A nanobody against a bacterial nucleotidyl transferase domain

An isoleucine near the end of the target chain offers its backbone to a binder, on a strand beside a lysine-rich helix. The target is a bacterial polymerase nucleotidyl transferase domain-containing protein, and the binder is a nanobody. All structures and outcomes here were computed, and no affinity was measured.

Target sequence: MKSILKKTLKEVVAKITKHLNPEKIILFGSYAYGKPGEDSDLDLFIVMESDERASKRRIKVSRLFWDRQMPMDFVVKTPSEVSERLAMGDPFVKKIIEKGKILYERKIN

Starting nanobody: QVQLQESGGGLVQAGGSLRLSCAASGNLDDFNAVGWYRQAPGKEREFVASIIVILGPDYADSVKGRFTISRDNAKNTVYLQMNSLKPEDTAVYYCAVSRLLFAERESDYDYWGQGTQVTVSS

Predicted starting complex, target first:
Amino acid sequence: MKSILKKTLKEVVAKITKHLNPEKIILFGSYAYGKPGEDSDLDLFIVMESDERASKRRIKVSRLFWDRQMPMDFVVKTPSEVSERLAMGDPFVKKIIEKGKILYERKIN
Amino acid sequence: QVQLQESGGGLVQAGGSLRLSCAASGNLDDFNAVGWYRQAPGKEREFVASIIVILGPDYADSVKGRFTISRDNAKNTVYLQMNSLKPEDTAVYYCAVSRLLFAERESDYDYWGQGTQVTVSS
Repeated sequence: MKSILKKTLKEVVAKITKHLNPEKIILFGSYAYGKPGEDSDLDLFIVMESDERASKRRIKVSRLFWDRQMPMDFVVKTPSEVSERLAMGDPFVKKIIEKGKILYERKIN
Repeated sequence: QVQLQESGGGLVQAGGSLRLSCAASGNLDDFNAVGWYRQAPGKEREFVASIIVILGPDYADSVKGRFTISRDNAKNTVYLQMNSLKPEDTAVYYCAVSRLLFAERESDYDYWGQGTQVTVSS
């Protein structure tokens, strides 16, 4: 279990960073906070700049994992969208930022 | 901000044991990985062991079965129990913390301790 999860999460980071330009990738949901069930998705929150609509961003990310062996769900927001949602008090984004597990974060240039 | 202080190093005969401690001034719960690295003279710093939240401990192949990493959350301290020490284990040992779940490279770690010398004589 842990070795498969570790391998899958490493693949997620490698593919997203290779093909996209993320600022941050965060694991959230049951894999991050609790005990995942057999039907649980691997929930991934990606922060990156984009001029595209949210649905197009999600499709672009999903295509990188067309052959995935685990169910995955992606949420893709720009840095400004994250800041806006936090300022509004969005509990979904707040929990991810506060309790999610950071898989990747771009270092300051 | 977190400050890390290693202790427990010293001189030991081959086959002996040492226990390293890493005390943190900040809250280690803010970090997903806590790890130990070591640097021998003339060599690059190398990974030794880590505790990664949700994934548990991980070890370099060269120390598996001999070293055990552990964490005491109440004391905000990480330990490295080193058994069956070899002259090749001689190095300065550093603890480090990372906000990343996979802190596999030196650049993945946010804060580092000052190091403690371990010397294993044959």

Residues are numbered sequentially along each chain, without an antibody numbering scheme. That isoleucine, the target's I102, began with a backbone hydrogen bond to L101 in the binder's CDR3 loop. Nearby, binder L100 lay against target Y104 and E105, and binder F102 against the helix. Binder R99, E104 and D110 formed salt bridges with target E105, K10 and K107, respectively. From CDR2, V53, L55 and D58 reached the target's K101, L5 and K6. Each trial changed the best design so far, the incumbent.

Trial 1 swapped L to F at position 101 and F to L at position 102, and the modelled interface deteriorated. Binder L101 had rested on target L103, and binder F102 on target K6, L9 and K10. The variant could not be placed reliably. Both CDR3 positions stayed hydrophobic, so shape may have mattered, though neither swap was isolated.

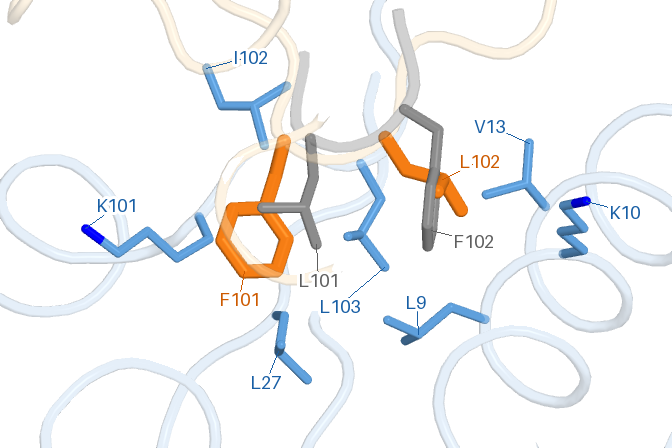
L to F at 101 and F to L at 102 near target L9, K10, I102 and L103, with old side chains gray, new ones orange and target residues blue. Dashes in these pictures mark polar contacts in a single prediction; the text follows the consensus of the predictions, so the two can differ.

Trial 2, N to I at position 32 and S to D at position 107, underperformed in silico. Binder N32, in CDR1, had only grazed target K101 and I102, while S107, in CDR3, had brushed target K107. No dependable pose emerged, and such faint starting contacts do not explain why.

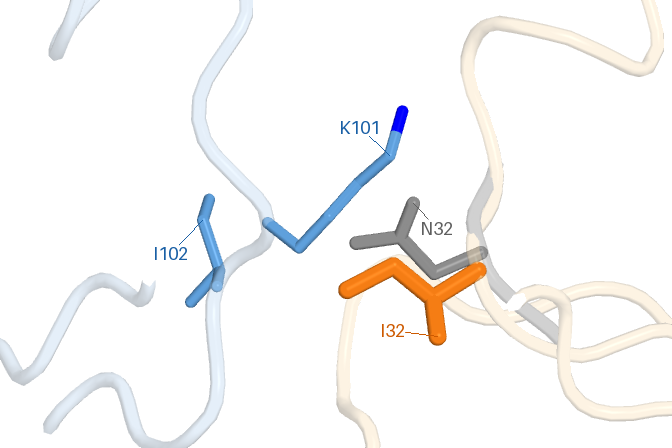
N to I at 32, with target K101 and I102.

In trial 3, V to A at position 53 was predicted to be harmless. The CDR2 valine had leaned on target K101, which the smaller alanine hardly reached. That contact therefore seemed to contribute little. With nothing gained, the incumbent kept its valine.

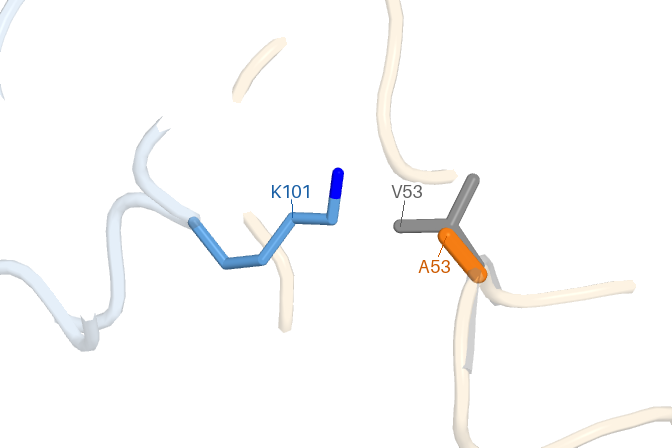
V to A at 53, with target K101.

Trial 4 swapped R to I at position 99 and came out behind in the prediction. The CDR3 arginine had formed a salt bridge with target E105, and without it the model found no convincing arrangement. Isoleucine has neither the charge nor the reach for that pairing, which suggests that the bridge helped position the loop.

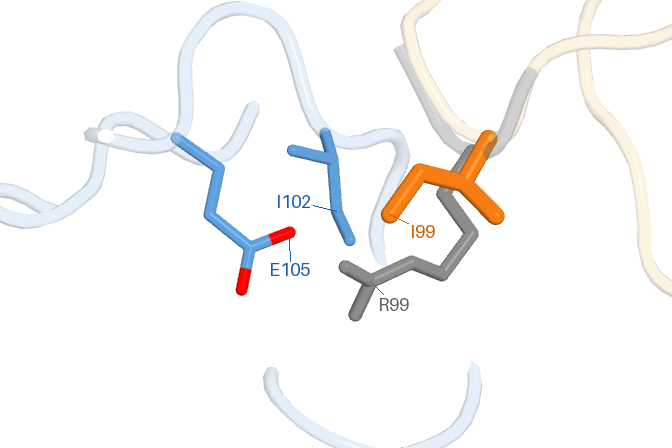
R to I at 99, with target I102 and E105.

Trial 5 combined N to A at position 32 with F to Y at position 102, leaving a design less likely to bind, by the model. Its placement was uncertain. Tyrosine adds a hydroxyl to the ring that had lain against target L9, and burying a polar group without a partner is costly. The CDR1 swap could also have been responsible.

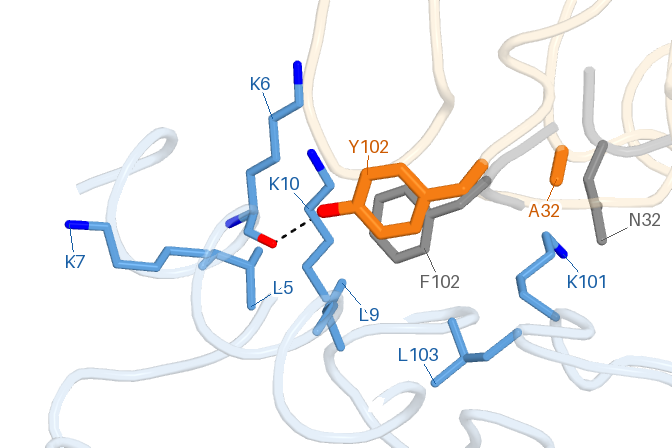
F to Y at 102 and N to A at 32, with target K6, L9, K10 and K101.

For trial 6, I to Y at position 54 and F to T at position 102 were together predicted to be harmful. Binder I54, in CDR2, had skimmed target K2, L27, Y31 and A32. No trustworthy pose was available, but a small, polar threonine would probably cover the helix less well than phenylalanine. The added bulk at 54 was another possible cause.

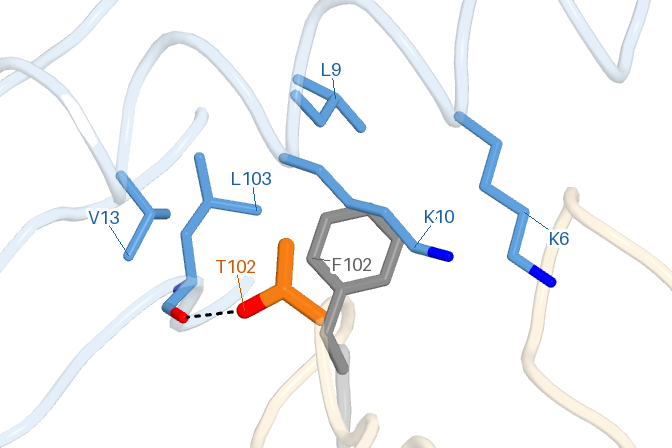
F to T at 102, with target K6, L9 and K10.

Trial 7 swapped L to I at position 55 and R to E at position 105, and the modelled interface improved. Binder I55 sat against target L5 and K6, as leucine had. Binder position 105, in CDR3, made no lasting contact with either side chain, but a salt bridge appeared between binder D108 and target K107. Replacing a positive charge with a negative one may have suited this lysine-rich surface, although the swaps were not separated. Both were carried forward.

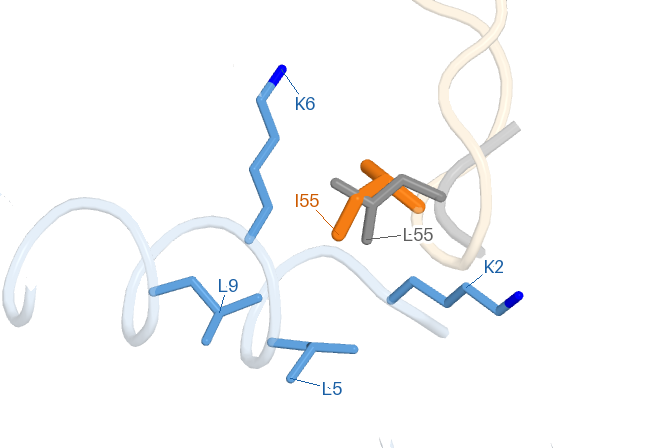
L to I at 55, with target K2, L5, K6 and L9.

With N to D at position 32 and I to T at position 55, trial 8 fell far behind in the prediction. The model could not settle on a pose. Threonine keeps isoleucine's branching but offers less nonpolar surface to target L5 and K6, which may have hurt. Still, every variant altered at binder N32 had fared poorly, always alongside another swap, so the cause remained open.

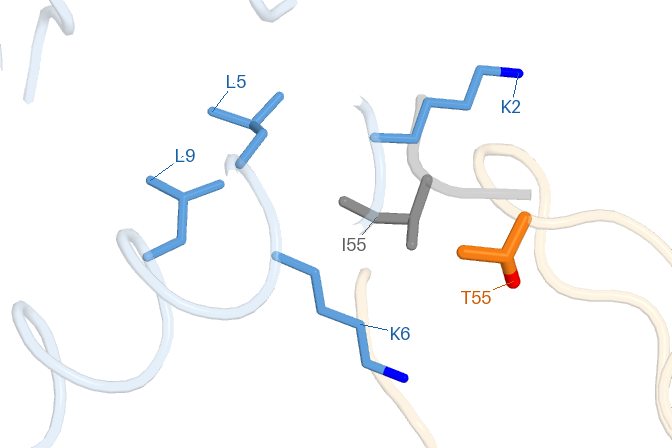
I to T at 55, with target L5 and K6.

Trial 9, D to E at position 58, outperformed the incumbent in silico. The CDR2 glutamate kept the salt bridge to target K6 and also lay against that lysine. Its extra methylene probably allowed side-chain packing as well as charge pairing. Although binder S107 lost a backbone hydrogen bond to target K107, this design became the incumbent.

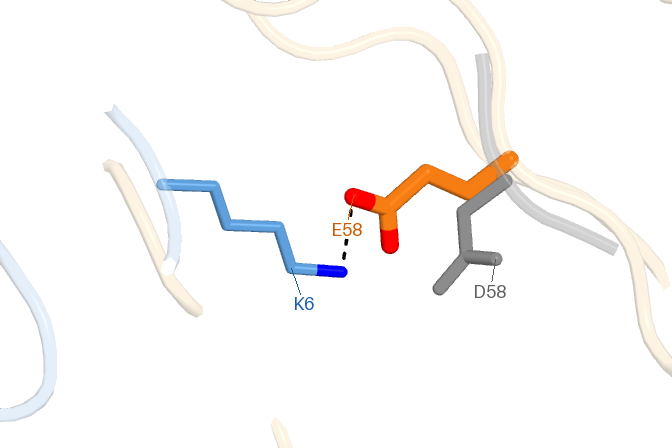
D to E at 58, with target K6.

In trial 10, V to L at position 34 and I to L at position 52 were jointly predicted to be helpful. Binder position 34, in CDR1, had no stable target contact before or after, and L52, in CDR2, gained only a glancing touch on target K6. The contacts explain little here, though the swaps may have adjusted how the loops were supported. Both were kept.

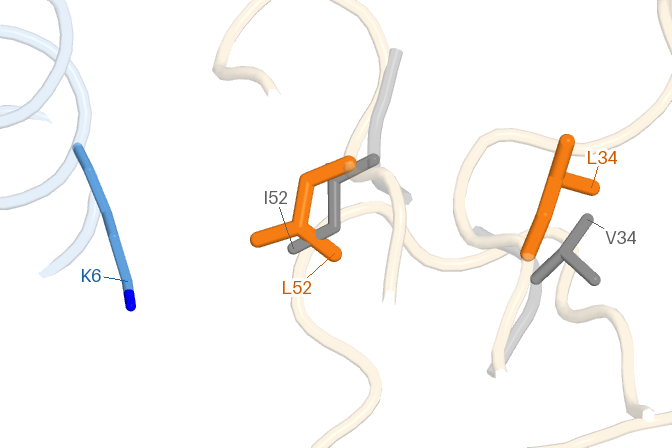
I to L at 52 and V to L at 34, with target K6.

Trial 11 paired F to L at position 102 with A to P at position 103 and came out ahead in the prediction. Binder L102 still covered target L9 and K10 but no longer packed against K6, and binder E104 lost its salt bridge to target K10. Proline, like alanine, made no steady contact, though its ring may have stiffened CDR3. Both swaps joined the incumbent. Leucine at 102 had also appeared in trial 1, so its effect apparently depended on the accompanying changes, or the phenylalanine at 101 had been the problem there.

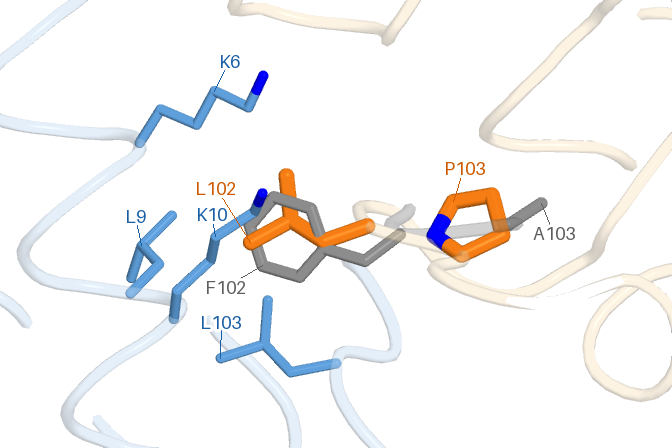
F to L at 102 and A to P at 103, with target K6, L9 and K10.

Trial 12 swapped R to G at position 99 and L to R at position 100, and the modelled interface deteriorated sharply. Glycine gave up the salt bridge to target E105 and merely grazed target I102. Binder L100 had nestled against target I102 and Y104, whereas arginine hydrogen-bonded to the backbone of target E105 and brought a positive charge near target K107. The lost bridge echoed trial 4, and lost packing and repulsion plausibly added to the cost.

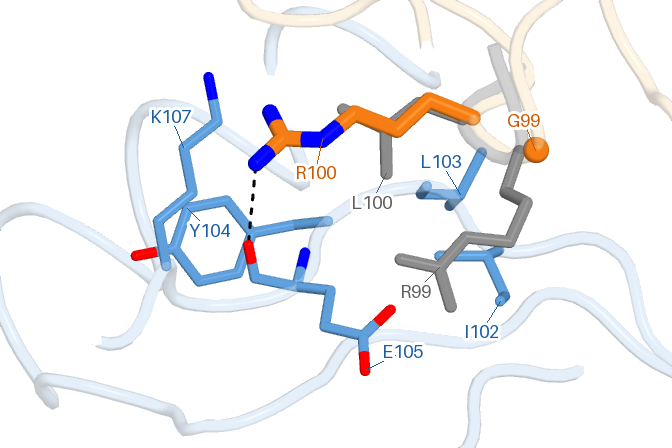
L to R at 100 and R to G at 99, with target I102, Y104, E105 and K107.

S to N at position 107, in trial 13, left the prediction essentially unchanged. In the incumbent, the serine was again bonded to target K107, through backbone and side-chain hydrogen bonds. Asparagine made only a faint contact, while binder E104 regained its bridge to target K10. Either these effects offset each other or neither mattered much. Serine stayed.

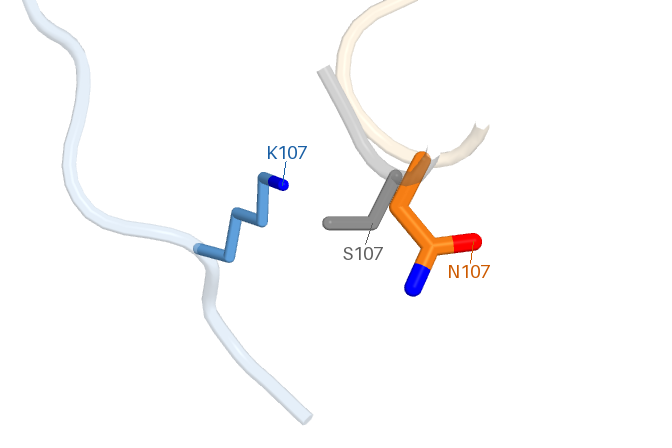
S to N at 107, with target K107.

Trial 14, V to Y at position 53 and S to T at position 107, underperformed in silico. Tyrosine lay against target A32 and K101 and hydrogen-bonded to the A32 backbone. Threonine still bonded to target K107 but lost the backbone link. Binder I54 also reached target P36, and binder E104 paired with target K10. The added contacts do not account for the decline, which could have come from either swap.

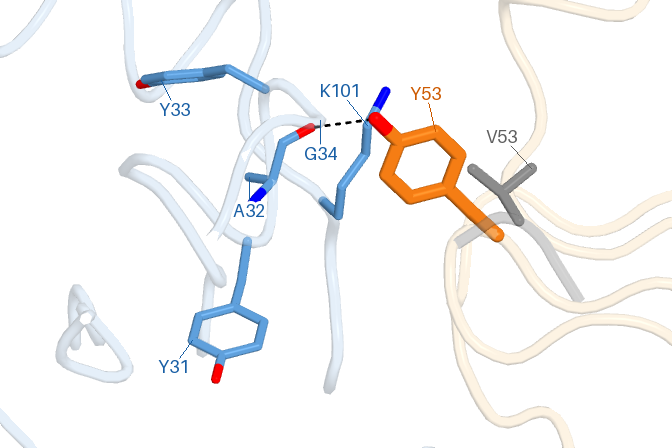
V to Y at 53, with target A32 and K101.

Trial 15 made the swaps L to E at position 101 and S to T at position 107, and the design was much less likely to bind, by the model. Glutamate preserved the backbone bond to target I102 and the contact with target L103, but set a charge against that nonpolar side chain. Threonine hardly reached target K107, and binder I54 gained packing on target K101. The drop exceeded that of trial 14, which shared the threonine, pointing tentatively to the cost of burying the glutamate.

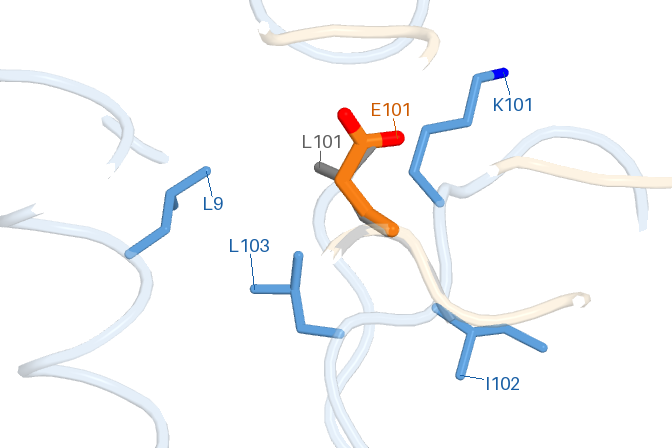
L to E at 101, with target I102 and L103.

In trial 16, I to K at position 54 was predicted to be harmful. The isoleucine had lightly touched target K2, L5, L27, Y31, A32 and K101. Lysine instead hydrogen-bonded to the backbone of target G34, and binder E104 and E105 gained salt bridges to target K10 and K107, respectively. Those gains did not compensate, perhaps because a positive charge suited this partly nonpolar, lysine-flanked patch poorly.

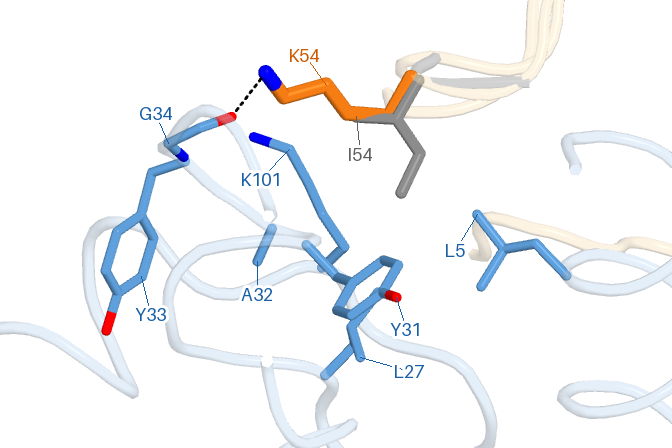
I to K at 54, with target L5, L27, Y31, A32, G34 and K101.

Trial 17, L to D at position 102, underperformed by a wide margin in silico. Aspartate formed a salt bridge with target K6 but abandoned leucine's packing on target L9 and K10. This isolated swap suggested that nonpolar cover mattered more here than charge pairing, consistent with the tyrosine and threonine variants.

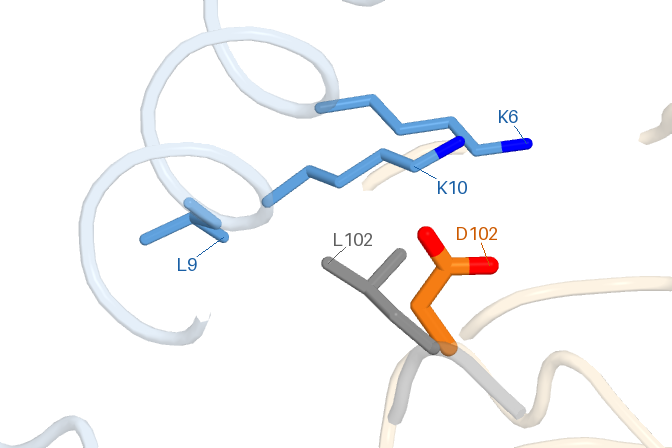
L to D at 102, with target K6, L9 and K10.

The best design overall came from trial 11, and it was far ahead of the start in the prediction, with a confidently modelled interface. It carried L34, L52, I55, E58, L102, P103 and E105.

Final nanobody: QVQLQESGGGLVQAGGSLRLSCAASGNLDDFNALGWYRQAPGKEREFVASILVIIGPEYADSVKGRFTISRDNAKNTVYLQMNSLKPEDTAVYYCAVSRLLLPEEESDYDYWGQGTQVTVSS

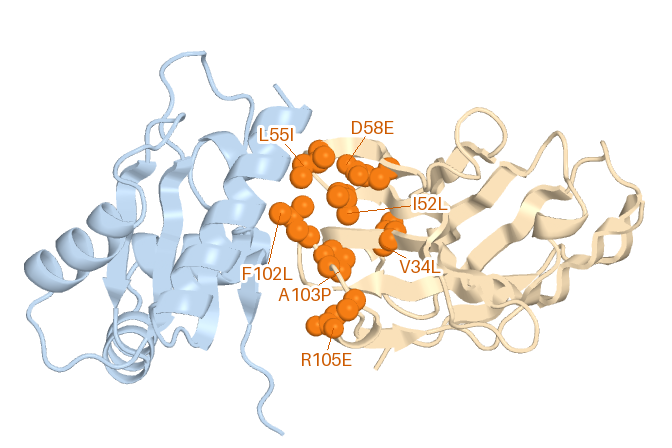
The final complex, with the target pale blue, the binder pale orange and side chains that differ from the start as orange spheres.

Against this target, the predictions favor a nonpolar stretch of CDR3 spanning strand and helix. That means leucine at binder 100 against target I102 and Y104, leucine at 101 against target L103 with a backbone bond to I102, and leucine or phenylalanine at 102 over target L9 and K10. Around it they favor arginine at binder 99 for target E105, glutamate at 58 for target K6, and serine at 107 with aspartate at 108 for target K107, although asparagine was tolerated at 107. In CDR2, they favor aliphatic side chains at 54 and 55, and accept valine or alanine at 53.

The predictions argue against removing the binder's R99, putting lysine at 54 or putting aspartate at 102. Paired swaps also cast doubt on charges at binder 100 and 101, threonine at 55 and replacing N32. In these models, a new salt bridge or hydrogen bond did not make up for losing nonpolar contact.